Side-chain replacements in a nanobody designed against a BrnT family toxin

The target was a BrnT family toxin from Paenibacillus: MFDDEEDLFIWDDHNIDHIARHGVLPDEAEEAFWDEDRLPFHAHSGHRGIIGATDEGRRLVVIFVKKEGNRIRVITARNAEADEKKLYNKRRSSR

The starting nanobody, numbered sequentially along its chain, was: EVQLVESGGGLVQPGGSLRLSCAASGFTIGDTLGIGWVRRAPGKGEELVARIVVDIDLTYYADSVKGRFTISADISKNTAYLQMNSLRVEDTAVYYCARGVGPIKRGGGFDIWGQGTLVTVSS

Predicted complex (target, then binder):
């Protein structure tokens, strides 16, 4: 109903092509970002990250950086590894 | 017993300031996909004014309020705030705070709403 949230993510050819190498689409990264059970973490050098599930249950690690205008740029998105999936599942159970 | 309670509304002259508060109970504001402020003016639809996503420290503002309004949160008080400066007559509305549970597109995004607080900007 409100369209302002559609402009949150910055997508360009560079980051789209980068996550495509991990088999991840922009829509999937955004779905994982908005997973209410996501597990946030601090990545290297001021980057933030989350472990989140897509609408179809795919668990992703999404690394992003905040940009001016309260936008974010996805740096990378990839499948969560087994240990990362365990952290995600453990956090959901304890919440 | 999940609840949001707004306060701080009132009558103010153009150019003035108000600070709205949104006190949450029954959940922790840091564990949500954000707290948003939505306003509804007479005869108009709803407008998302601002949203803060506390766990990743991200804020979002409507173009109509950028540079004038500031959203913030105090986790120790479980309360979100909307500082409204340089108020204009067109900011007159009932302001609601709401708990975010997803992106706004496709009609979703907020599941719990406060009662609303009236802000009137008038000479």
């Amino acid at each position: 109903m409100f369209d302002d949230e559609e402009d949150l993510f910055i997508w360009d050819d560079h980051n789209i092509d980068h996550i495509a190498r991990h088999g991840v689409l922009p829509d999937e990264a955004e779905e994982a970002f908005w997973d209410e059970d996501r597990l946030p973490f601090h990545a290297h050098s001021g980057h933030r990250g989350i472990i989140g599930a897509t609408d179809e249950g795919r668990r992703l690690v999404v690394i992003f950086v905040k940009k001016e205008g309260n936008r974010i740029r996805v740096i990378t998105a990839r499948n969560a590894e087994a240990d990362e999936k365990k952290l995600y599942n453990k956090r959901r159970s304890s919440r | 017993e999940v609840q949001l309670v707004e306060s701080g509304g009132g009558l103010v002259q153009p150019g003035g300031s108000l600070r709205l508060s949104c006190a949450a109970s029954g959940f922790t504001i840091g564990d949500t996909l954000g707290i948003g402020w939505v306003r509804r003016a007479p005869g108009k639809g709803e407008e998302l004014v601002a949203r803060i996503v506390v766990d990743i420290d991200l804020t979002y503002y409507a173009d109509s309020v950028k540079g004038r309004f500031t959203i913030s949160a105090d986790i120790s008080k479980n309360t979100a705030y909307l500082q409204m400066n340089s108020l204009r007559v067109e900011d007159t509305a009932v302001y609601y705070c709401a708990r975010g549970v997803g992106p706004i597109k496709r009609g979703g995004g907020f599941d719990i709403w406060g009662q609303g607080t009236l802000v009137t900007v008038s000479s």

All structures and all gains or losses in binding were computed, and none was checked experimentally.

The first mutant, D55A, replaced a CDR2 aspartate that formed a salt bridge with target R38, touched P40 and made a backbone hydrogen bond to R48. It was predicted to bind worse than the starting design, which remained the baseline. No reliable pose emerged, but alanine cannot pair with arginine, so the lost charge was a likely cause.

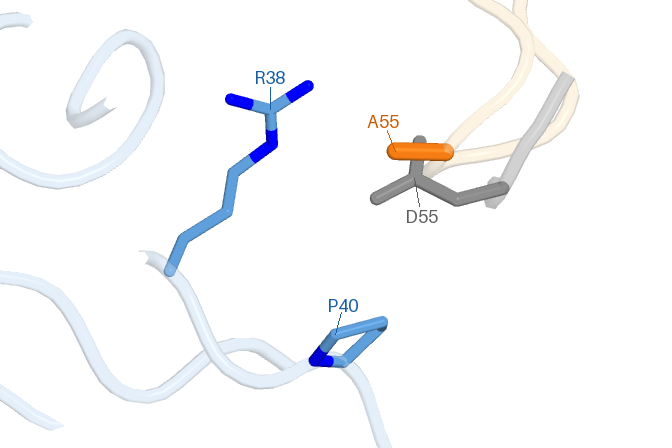
D55A beside target R38 and P40, with the old side chain gray, the new one orange and target residues blue. These views use one predicted model apiece and draw its polar contacts as dashes; the discussion ignores those that don't recur across predictions.

I56V shortened the next binder residue, which lay against target F33, R48 and F64 and made backbone hydrogen bonds to R48 and K66. Predicted affinity was essentially unchanged, and isoleucine was kept. Valine lacked those bonds but touched target F33, R38 and F64, suggesting that a smaller branched side chain could still cover this aromatic patch.

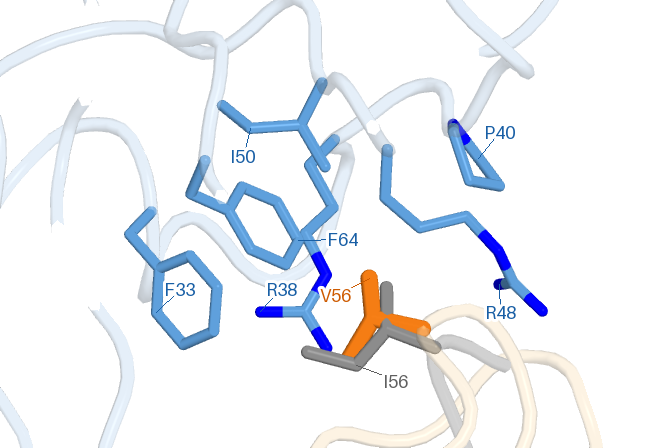
I56V among target F33, R38, R48 and F64.

F110Y added a hydroxyl to a CDR3 residue with no persistent target contact. The predicted effect was positive, and this mutant became the baseline. Tyrosine also stayed clear of the target, so any benefit was probably indirect. Binder L58 gained contact with target K66 and binder I104 with target W34, while binder E46 and I104 left target F2.

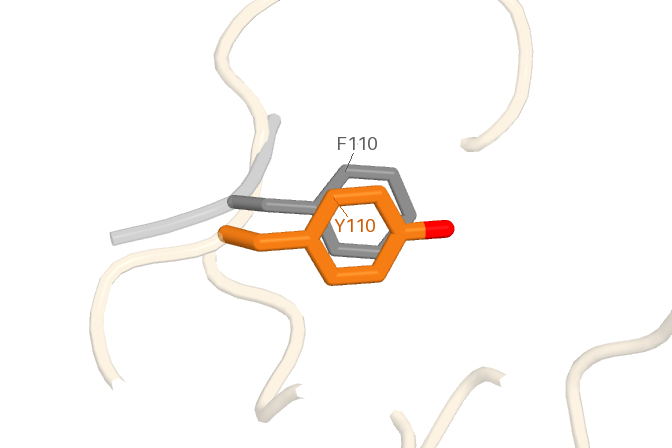
F110Y, with no target residue near enough to draw.

P103G removed the CDR3 proline that rested on target W34. Predicted affinity decreased sharply, and the baseline stood. The mutant could not be placed with confidence. Glycine may have cost both a nonpolar surface against the indole and the stiffness that held the loop there.

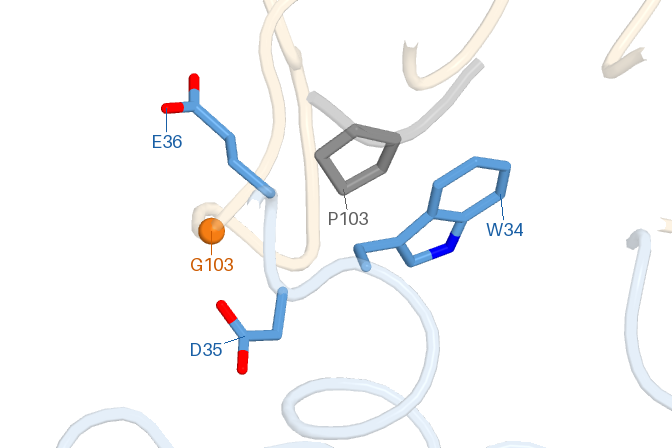
P103G laid onto the earlier design's pose, near target W34, D35 and E36.

R51T and D55W were combined in CDR2, where R51 grazed target W34 and D55 paired with target R38. This mutant was expected to be a much weaker binder and was dropped. Its pose was uncertain. Loss of the salt bridge would fit the D55A result, although tryptophan's bulk or R51T could also have contributed.

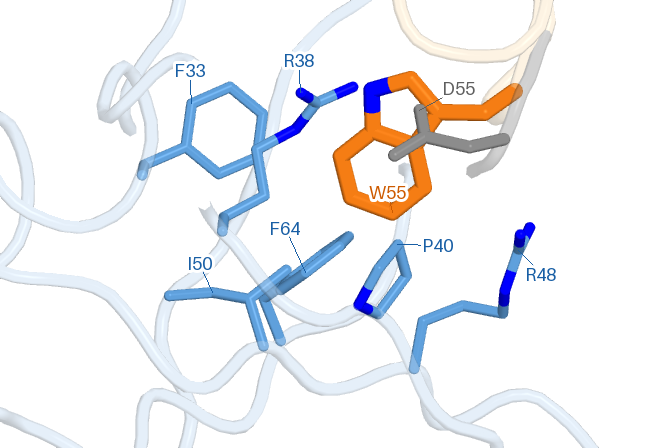
D55W among target F33, R38, P40 and R48.

The next mutant carried L33E in CDR1 and L58F in CDR2. Binder L33 had touched target W34 and E36, and L58 had touched target L8 and K66. The modelled interface deteriorated, and neither replacement was kept. Glutamate found no stable partner, while phenylalanine met target L8 and W34. The framework gained contacts with target F2 and D4, but binder I56 lost target R48 and F64, and binder I104 lost target W34. A carboxylate near target E36 was plausibly unfavorable, though it was not tested alone.

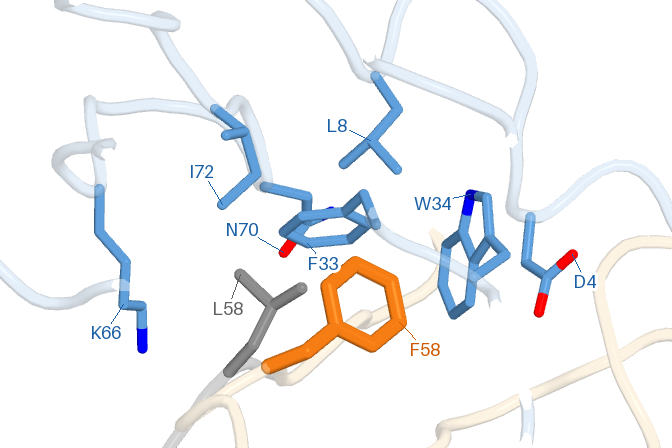
L58F near target L8, W34, K66 and I72.

G102H put a ring on a CDR3 glycine that only brushed target W34. The mutant was predicted to bind far worse and was set aside. With no dependable pose, contacts offered no explanation; the loop may need glycine's small size or unusual backbone angles.

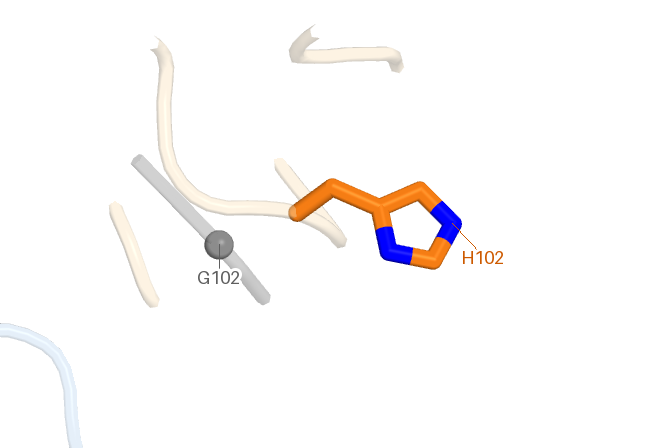
G102H, with no target residue within drawing range.

G102E and P103T together changed that glycine and the adjoining proline, both beside target W34. The predicted effect was strongly negative, so both original residues stayed. Again no trustworthy pose was found. The result agreed with the single replacements at these positions, and added charge near target E36 may have compounded it.

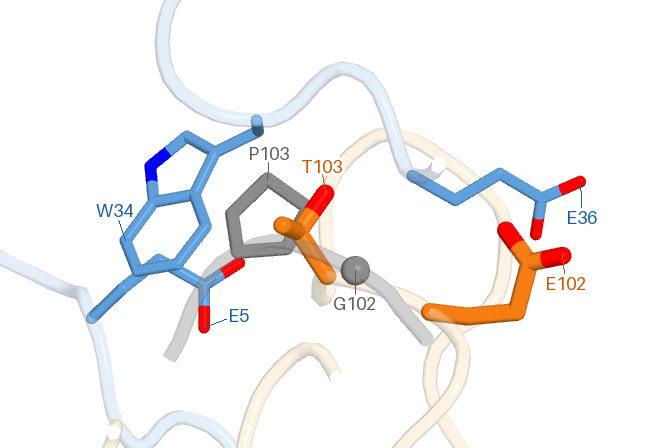
G102E and P103T near target E5, W34 and E36.

D31Y replaced a CDR1 aspartate that formed a salt bridge with target R91 and a backbone hydrogen bond to R95. Predicted affinity decreased, and aspartate was retained. Tyrosine preserved only the backbone bond, pointing to the missing charge pair as the probable cost.

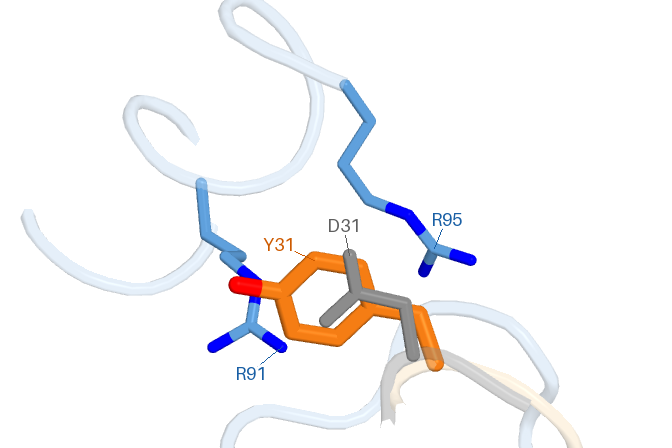
D31Y beside target R91 and R95.

I56L was then paired with P103Y. Binder I56 had contacted target F33, F64 and R48, and P103 had lain on target W34. The modelled interface deteriorated greatly, and the pair was discarded. No pose was convincing. Losing the proline would fit the earlier mutants, but leucine could have shared the responsibility.

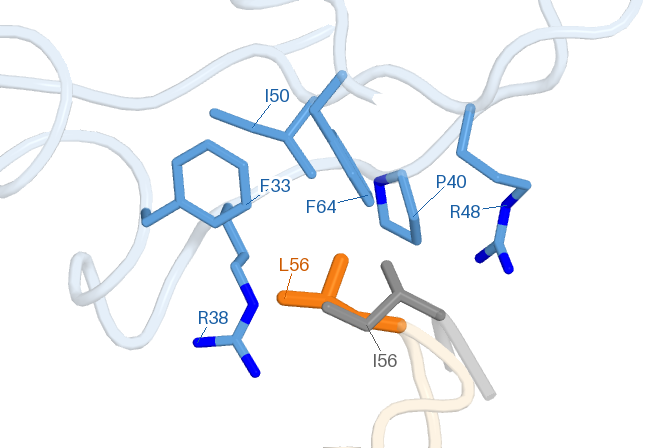
I56L among target F33, R48, I50 and F64.

K105G removed a CDR3 lysine that lay along target E6 and D7 and hydrogen-bonded to the E6 backbone. The mutant was predicted to bind about as well as the baseline and was not adopted. Glycine kept only a faint contact with target E6, so the lysine's interactions apparently added little net benefit at this stage.

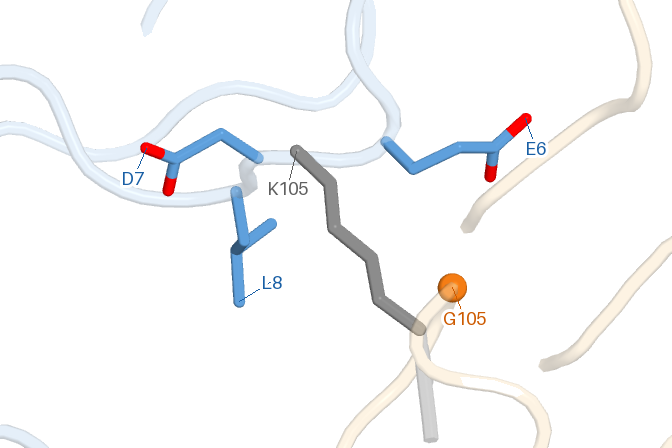
K105G beside target E6, D7 and L8.

Combining I56V with K105G trimmed both the residue on target F33 and F64 and the one on target E6 and D7. The predicted effect was neutral, leaving the baseline in place. Valine touched target R38 and F64, glycine skimmed target F2 and D3, and binder L58 lost target K66. The two replacements seemed as tolerable together as apart.

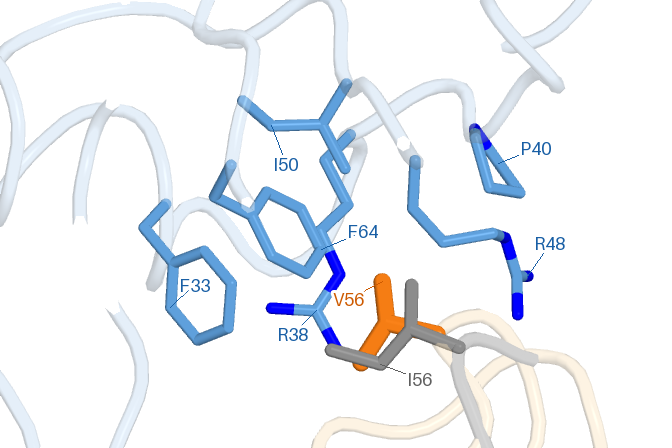
I56V near target F33, R38, I50 and F64.

I104T introduced a small polar side chain where CDR3 had touched target W34. Predicted affinity increased, and the replacement joined F110Y in the baseline. Threonine hydrogen-bonded to the backbone of target M1, an interaction unavailable to isoleucine's side chain and a possible source of the gain. Binder D31 also settled against target R95, and binder K105 formed a salt bridge with target E30.

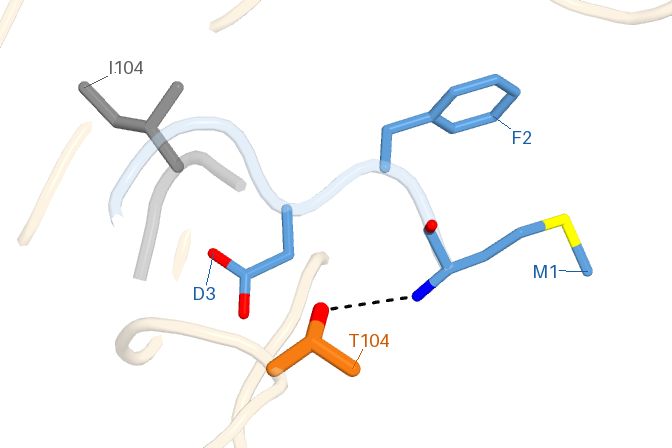
I104T near target M1, F2 and D3, with the old binder laid onto the new pose.

V53S and G107L altered a CDR2 valine in marginal contact with target R38 and a CDR3 glycine with no steady partner. The mutant was expected to be a much stronger binder, and both replacements were carried forward. Serine remained at the fringe of target R38, whereas leucine packed against target F2. Binder L33 gained target D35 and R38, and binder I56 also reached R38, while the newly acquired D31 and K105 contacts disappeared. Leucine may have buried the phenyl ring, and serine may have let its neighbors move closer, but their contributions were not separated.

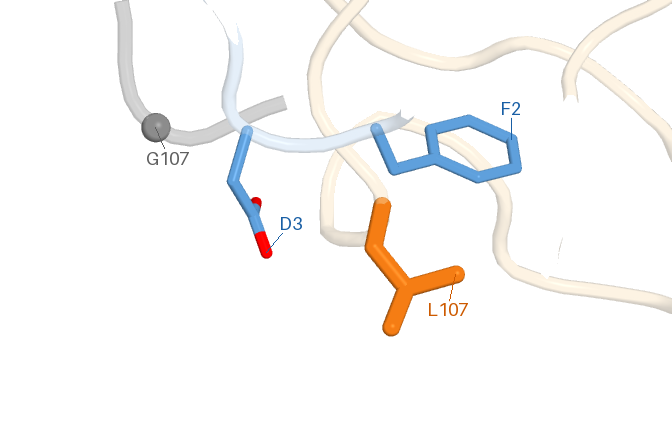
G107L beside target F2 and D3, with the old binder laid onto the new pose.

V101R placed a positive charge where a CDR3 valine touched target E36. Predicted affinity stayed about level, and valine was kept. Arginine formed a salt bridge with that glutamate, perhaps offset by the cost of desolvating and ordering a long side chain.

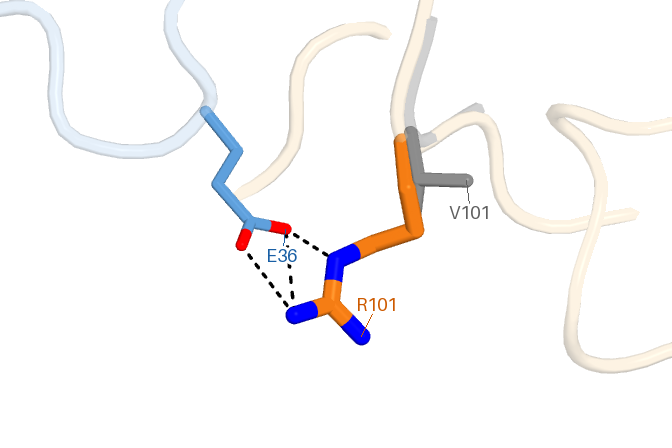
V101R beside target E36.

I56L was also combined with R106L in CDR3. Binder I56 had touched target F33, R38 and F64, with backbone hydrogen bonds to R48 and K66, while R106 had grazed target F2, D3 and D4. This mutant was predicted to bind much worse and was rejected. Binder L56 kept those contacts and added target I50, L106 lay against target D4 and E5, and P103 reached target E6. The contacts did not explain so large a drop, although exchanging a positive charge for a nonpolar group beside acidic residues may have mattered.

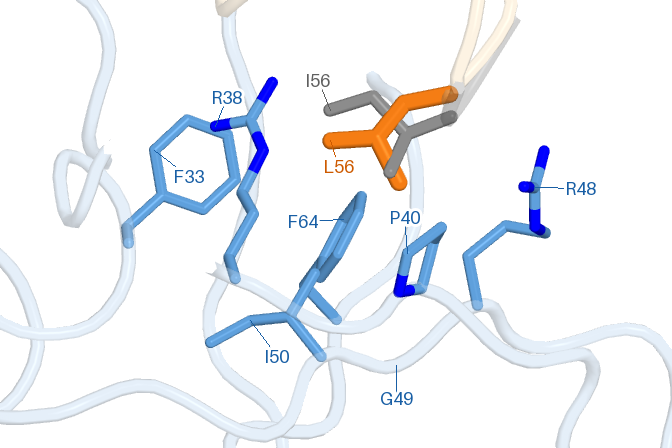
I56L among target F33, R38, R48, I50 and F64.

The best design carried V53S, I104T, G107L and F110Y and was predicted to bind far better than the start: EVQLVESGGGLVQPGGSLRLSCAASGFTIGDTLGIGWVRRAPGKGEELVARISVDIDLTYYADSVKGRFTISADISKNTAYLQMNSLRVEDTAVYYCARGVGPTKRLGGYDIWGQGTLVTVSS

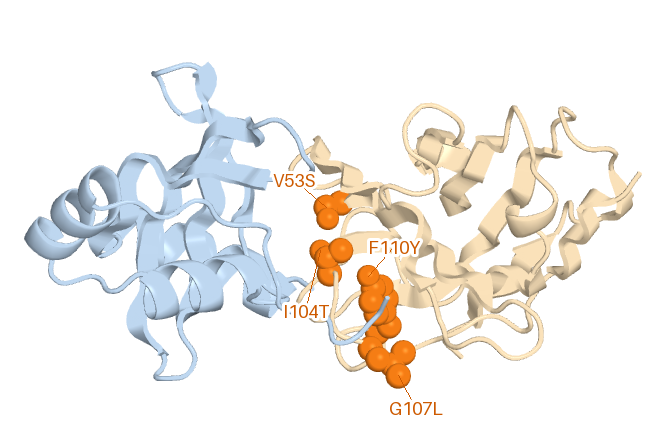
The final complex, with the target pale blue, the binder pale orange and the replaced side chains as orange spheres.

Overall, the predictions favored aspartates at binder positions 31 and 55, facing target R91 and R38, and isoleucine or valine at 56 against target F33 and F64. They also favored keeping binder G102 and P103, and probably a nonpolar L33, beside target W34. Binder D57 paired with target K66 but was never varied. In the confidently modelled final complex, target F2 was surrounded by binder L107, Y110 and framework V38, E46 and L48, suggesting a preference for largely nonpolar cover. Leucine at 107 was favored together with serine at 53. Threonine was preferred at 104, although its bond to target M1 was not among the final contacts, and positions 101 and 105 were more forgiving. The predictions argued against removing either tested aspartate or altering the glycine-proline pair, and, from combined replacements only, against L33E with L58F and I56L with R106L.